Student: How can a nanobody cover an oily patch while accommodating the charged side chains along its rim? That is the problem on our target, the addiction module toxin RelE from Bacteria candidate phyla.

The target sequence is: MPLDSSYSIVVDKKFHKYIEKNLPQQLKKVFDRKLGYLSENPSHPSLNTNPYNVSNKTLKYLGVDAVYEFYINRGFRCIFYVIRAKKQIILAFVGNHEDVKRRFG

The starting nanobody is: QVQLQESGGGLVQAGGSLRLSCAASGYPLFAYAVGWYRQAPGKEREFVAAIDSGGDTKYADSVKGRFTISRDNAKNTVYLQMNSLKPEDTAVYYCAAESLVYPGKIYWGQGTQVTVSS

Here is the predicted structure of the unmutated complex.
């Protein structure tokens, strides 16, 4: 089912470190705008939000129902988790394609 | 651009309670660390409490145990619950938001008056 605006958004305590480490300065304005879109509707057309395929073992380890991504641009993406029972989105990670693959496989 | 609006101030007797609200518009508050500051007449603005984007809190020593900061990202609002109020808590209270994406860029509200009578 598509995510909708009933979901509340929280930020993982380490998320700011991934912005600082992995997000180029020139992409901060774009990322800021994308966060505004996410707040309006997690399925906002301009986000290109898609499920990110991880194993059931990873989902259990994270304690979440699903992992999603949206593109900041064609090289960088933001990863978030979903807990459906709480209607909650958790912003978890930012990075390029290799950063995401290294972290999540 | 985020715009901040404080509310919930007023006149209260010593020992009483008030809950201040800092409502944000124009941009989602989940991407901000939010703090409360206060300024009494003739004094410099001082830190009261803060809550970062991950939910960690800090308090000035003078308010620890009496004040609680919290955030409700769904309502785009940060709260300051003020209990056991004292006359020295009398001040204009301001909320301030610092961007997670642009550290150092700080947005201020216009303030709300809190007056604690003995």
């Amino acid at each position: 089912m598509p995510l909708d605006s009933s979901y509340s958004i929280v930020v993982d305590k380490k998320f700011h470190k991934y912005i600082e480490k992995n997000l180029p300065q020139q992409l901060k304005k774009v990322f800021d705008r994308k966060l505004g879109y996410l707040s309006e509707n997690p399925s906002h057309p301009s986000l290109n939000t898609n499920p990110y395929n991880v194993s059931n073992k990873t989902l259990k380890y994270l304690g979440v129902d699903a992992v999603y991504e949206f593109y900041i641009n064609r090289g960088f993406r933001c990863i978030f988790y979903v807990i459906r029972a709480k209607k909650q989105i958790i912003l978890a990670f930012v990075g390029n394609h290799e950063d995401v693959k290294r972290r999540f496989g | 651009q985020v715009q901040l609006q404080e509310s919930g101030g007023g006149l209260v007797q010593a020992g009483g309670s008030l809950r201040l609200s800092c409502a944000a518009s124009g941009y989602p508050l989940f991407a901000y660390a939010v703090g409360w500051y206060r300024q009494a007449p003739g004094k410099e603005r001082e830190f009261v409490a803060a809550i970062d984007s991950g939910g960690d809190t800090k308090y000035a020593d003078s308010v620890k145990g009496r004040f609680t900061i919290s955030r409700d990202n769904a309502k785009n609002t940060v709260y300051l619950q003020m209990n056991s109020l004292k006359p020295e808590d009398t001040a204009v209270y301001y909320c301030a938001a610092e961007s997670l994406v642009y550290p150092g860029k700080i947005y201020w509200g216009q303030g709300t008056q809190v007056t604690v009578s003995s």

Tutor: All structures and binding effects here come from computation rather than experiment. Numbering is sequential along each chain, not an antibody scheme. In the nanobody's CDR1 loop, F30 lies against target I9, L35 and L91, while Y27 hydrogen-bonds to target D32. In CDR3, L100, V101 and Y102 rest on the target's helices.

Student: What does F30L+S53R do?

Tutor: It is computed to be strongly unfavorable. No reliable pose replaces the one where F30 covers its hydrophobic patch and S53, in CDR2, touches target V11. Leucine may fill too little space, or arginine may crowd the valine.

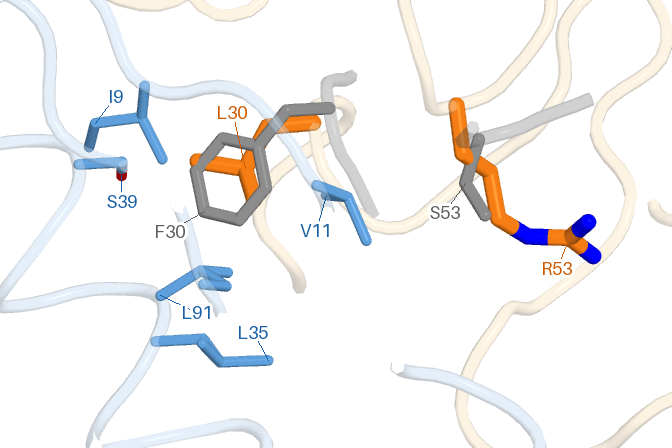
F30L+S53R, with old side chains gray, new ones orange, and target residues, including I9, V11 and L35, blue. Only one of the repeated predictions is pictured each time, with dashes for its possible hydrogen bonds; the text follows the consensus of the predictions, so the two can differ.

Student: And P28V+Y102N?

Tutor: That pair is computed to be unfavorable. P28 ordinarily meets target G36 and S39, while Y102 lies against target K28 and D32 and hydrogen-bonds to K29's backbone. The variant's placement is uncertain, so lost proline rigidity and lost aromatic surface are only possibilities.

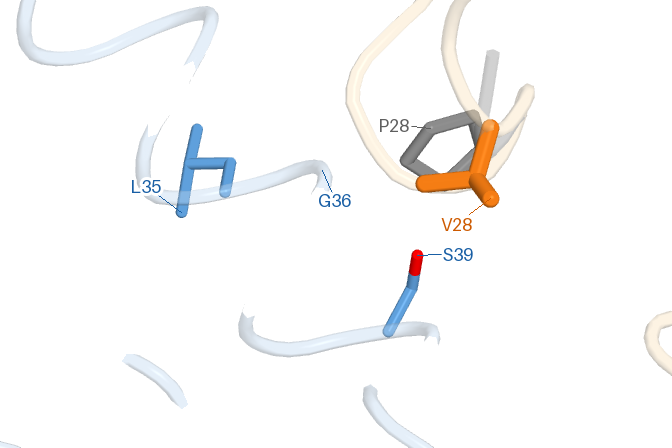
P28V beside target L35, G36 and S39.

Student: What about F30W+Y102P?

Tutor: It is computed to be very unfavorable, with no dependable pose. Tryptophan may be too broad for F30's place by target I9 and L35, while proline removes Y102's aromatic ring and constrains CDR3.

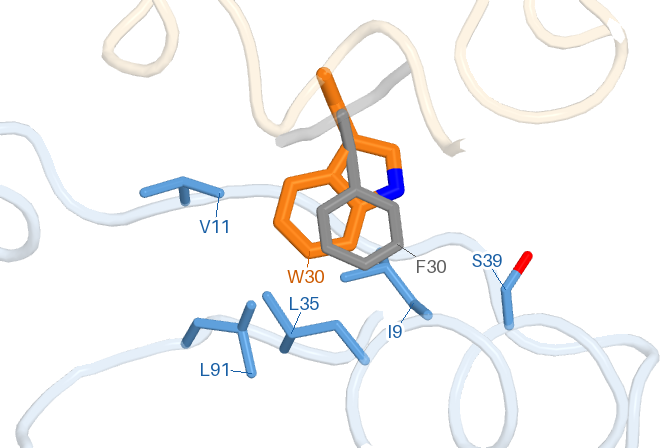
F30W overlaid on the earlier design's pose, near target I9, L35 and L91.

Student: How does P28I+V101R+Y102N fare?

Tutor: This variant is computed to be strongly unfavorable. V101 normally touches target K28 and F31, its backbone hydrogen-bonding to K28. Arginine might be repelled by that lysine, but three mutations and an unresolved pose leave the cause open.

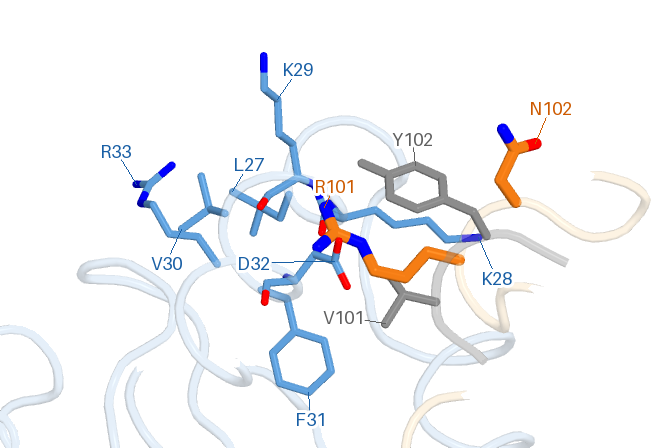
V101R+Y102N overlaid on the earlier design's pose, near target K28, F31 and D32.

Student: And Y27L+F30L+Y102L?

Tutor: Together they are computed to be highly unfavorable. Three aromatic rings leave the interface, and leucine cannot reproduce the tyrosines' side-chain hydrogen bonding around target D32 and K29. That may matter, though the new contacts cannot be trusted.

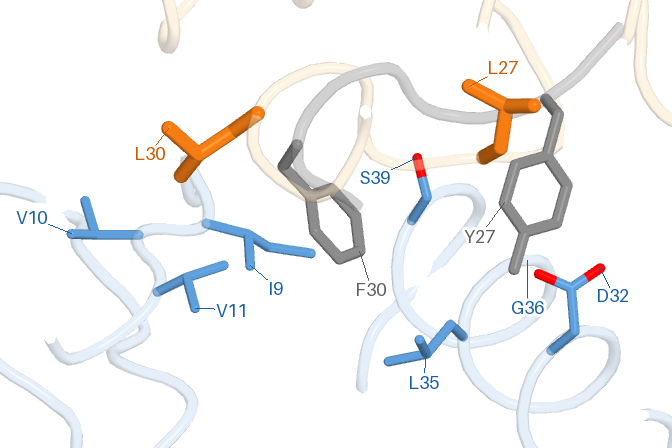
F30L+Y27L near target I9, D32 and L35.

Student: What happens with A31V+G54W?

Tutor: It is computed to be favorable and becomes the running best. In CDR1, A31 only grazes target L35, whereas valine rests against it. In CDR2, G54 hardly reaches target V11, whereas tryptophan lies against target K13 and H16. Burying more surface plausibly helps, but neither mutation is tested alone.

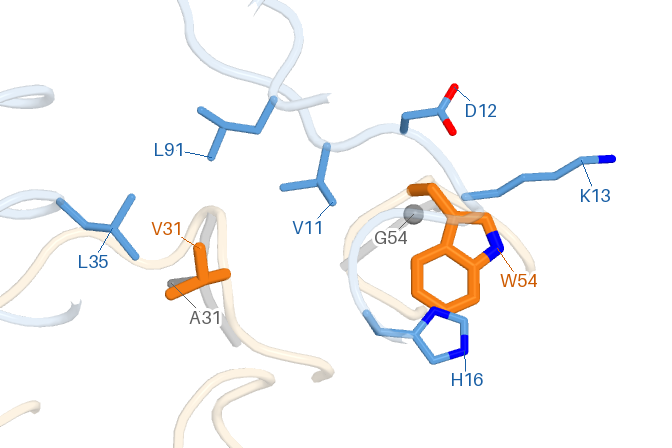
G54W+A31V near target K13, H16 and L35.

Student: From there, what does V31A+Y32F+K105R do?

Tutor: This is computed to be favorable and is carried forward, W54 included. The restored A31 again only grazes target L35, so valine is dispensable. Binder positions 32, in CDR1, and 105, in CDR3, make no lasting target contact before or after. L100 regains its contacts with target V11, F15 and I19, suggesting an indirect effect on loop shape.

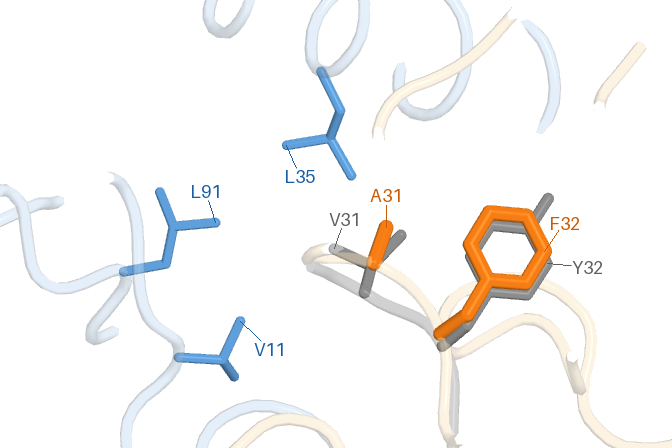
V31A+Y32F with target V11, L35 and L91.

Student: How about F30I+D56G+V101I?

Tutor: The combination is computed to be strongly unfavorable. I30 keeps target I9 but loses L35 and L91. In CDR2, G56 gives up a faint touch on target K13, while I101 retains valine's contacts and adds target D32. Poorer coverage by position 30 is a plausible cause.

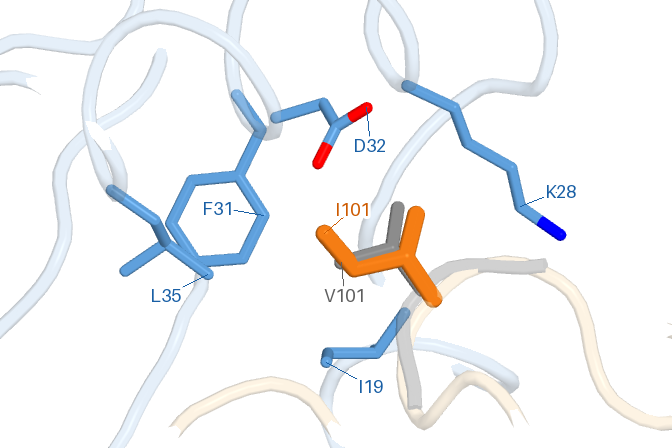
V101I beside target K28, F31 and D32.

Student: And Y27M+F30I+W54R?

Tutor: That is computed to be unfavorable. M27 touches target D32 without tyrosine's hydrogen bonds, I30 trades target L35 and L91 for S39, and R54 meets target V10 instead of K13 and H16. The nanobody also shifts, losing the hydrogen bond from its framework N73 to target I9's backbone, so blame is hard to assign.

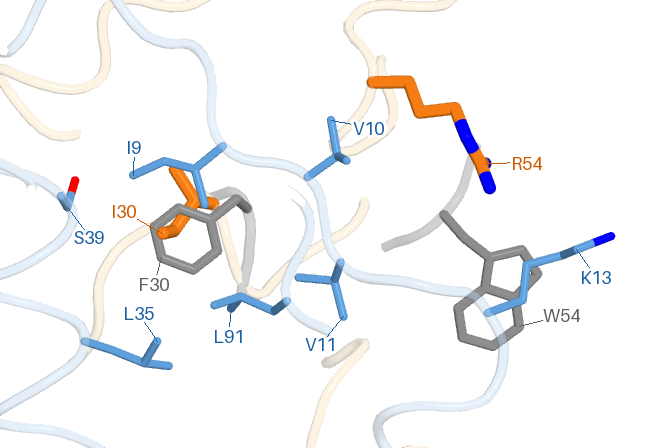
F30I+W54R near target I9, V10, K13 and S39.

Student: What does V34M+I106T give?

Tutor: The result is computed to be unfavorable. Neither position 34 in CDR1 nor 106 in CDR3 consistently touches the target, before or after, so the contacts offer no explanation.

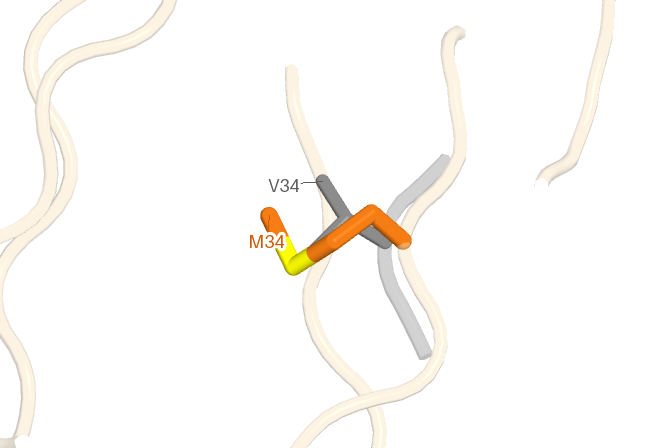
V34M, with no target residue close enough to draw.

Student: What about A31L+V101K+P103R?

Tutor: It is computed to be very unfavorable, and its placement is unresolved. Beforehand, A31 and CDR3's P103 merely brush target L35 and K28 respectively, while V101 sits against target K28 and F31. Two added positive charges near that lysine could be costly, as could leucine's bulk.

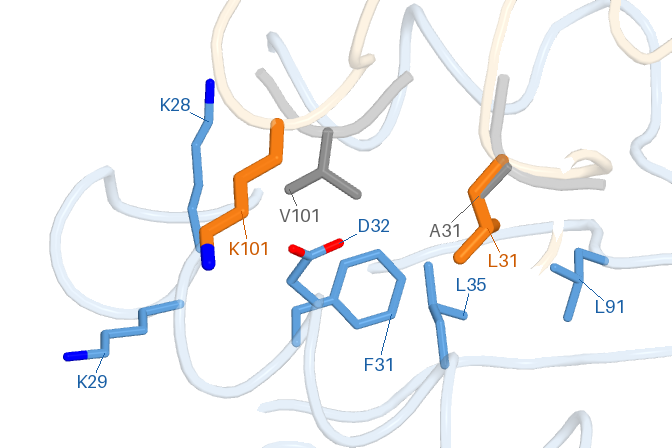
V101K+A31L overlaid on the earlier design's pose, near target K28, F31 and L35.

Student: How does Y27R+F30I+Y102F turn out?

Tutor: It is computed to be unfavorable. R27 replaces tyrosine's hydrogen bonds with a salt bridge to target D32, but I30 retains only target I9. F102 stays against target K28 and D32, touching K29 without the hydrogen bond, and L100 loses target V11 and F15. One charge pair apparently cannot offset these losses.

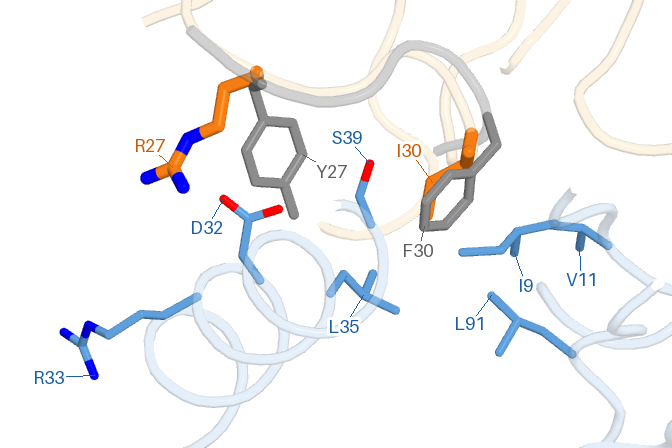
F30I+Y27R near target I9, D32 and L35.

Student: And Y27V+S53I?

Tutor: This pair is computed to be strongly unfavorable. V27 loses hold of target D32, while I53 touches target V11 as serine does. Although W54 gains hydrogen bonds to the target backbone at V11 and D12, and P28 reaches target L35, losing the tyrosine probably outweighs them.

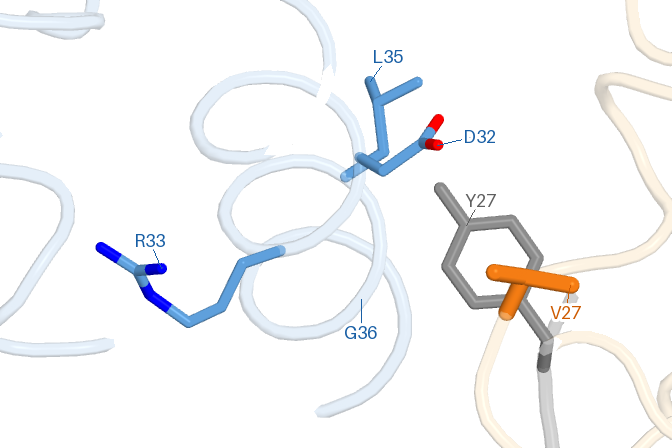
Y27V near target D32, L35 and G36.

Student: What does F30Y+S53R+Y102F do?

Tutor: It is computed to be highly unfavorable. The mutations alter residues facing target L35, V11 and K28 respectively, and no credible pose emerges. Both variants containing S53R fare badly, which casts suspicion on a long, charged side chain beside target V11 without isolating it.

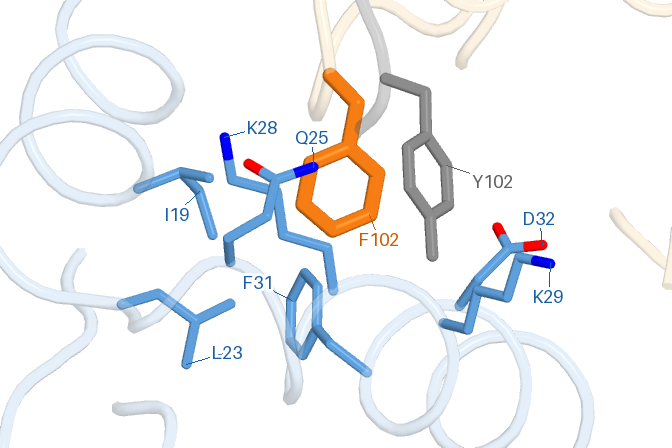
Y102F near target K28, K29 and D32.

Student: How about P28R+L100I+Y102L?

Tutor: This is computed to be roughly neutral, and the running best stays. R28 keeps target S39 but not G36, and I100 keeps target H16 and I19 but not V11 or F15. L102 touches target K28, K29 and D32 without tyrosine's hydrogen bond. V101 loses its bond to target K28 and gains contact with D32. The contacts do not explain why these losses cost so little.

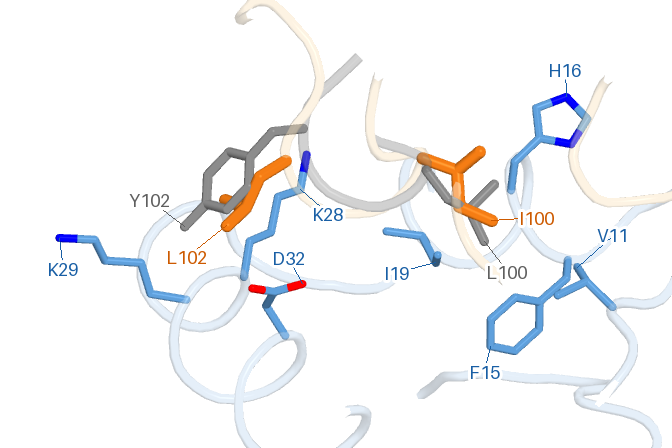
L100I+Y102L near target H16, I19, K28 and D32.

Student: And F30Y+Y102F+P103F?

Tutor: It is computed to be favorable and becomes the running best. In a shifted pose, Y30 keeps target I9 and L35, exchanges L91 for S39, and hydrogen-bonds to L35's backbone. F102 leaves target K29 and D32 for the oily I19, L23 and F31, still touching K28. F103 rests on target H16, whereas proline only brushes K28. Y27 loses its bond to target D32's backbone, and S53 gains one to target V11's. The unfavorable F30Y+S53R+Y102F shares two of these mutations, so the difference lies in keeping S53, adding F103, or both.

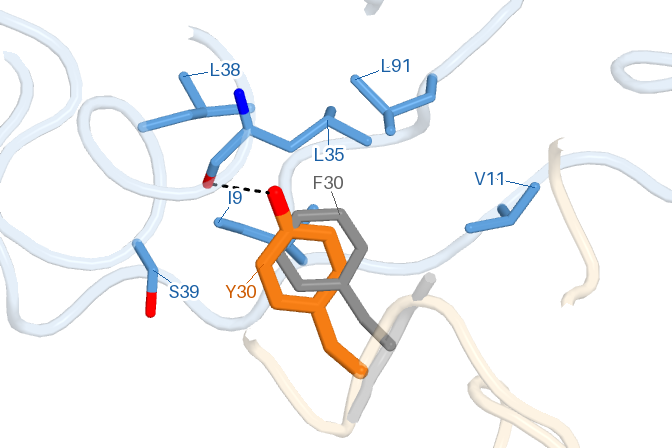
F30Y near target I9, L35 and S39.

Student: Which design is best overall?

Tutor: That last variant, which is computed to be strongly favorable relative to the start. It carries F30Y+Y32F+G54W+Y102F+P103F+K105R.

Its sequence is: QVQLQESGGGLVQAGGSLRLSCAASGYPLYAFAVGWYRQAPGKEREFVAAIDSWGDTKYADSVKGRFTISRDNAKNTVYLQMNSLKPEDTAVYYCAAESLVFFGRIYWGQGTQVTVSS

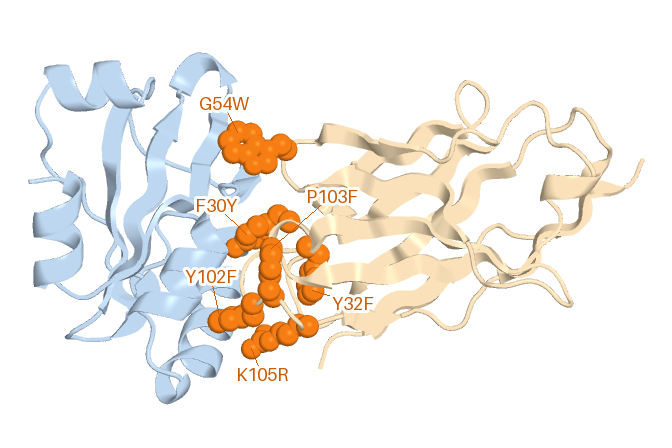
The whole final complex, with the target pale blue, the binder pale orange, and side chains that differ from the start as orange spheres.

Student: So what does this target want from a binder?

Tutor: The predictions favor aromatic coverage of its hydrophobic surface, with polar partners at the rim. In CDR1, that means phenylalanine or tyrosine at 30 over target I9 and L35, and tyrosine at 27 hydrogen-bonding to target D32. In CDR2, it means a small S53 beside a broad W54, which ends up against target V10, V11 and I90.

In CDR3, they favor nonpolar side chains: V101 and F102 around target I19 and F31, L100 on target V11, and F103 on target H16. R105 adds a salt bridge to target D32 in the final model.

They argue against aliphatic residues or tryptophan at 30, replacing Y27, and positive charge at 53 or 101, though each warning is inferred from mutations made in combination.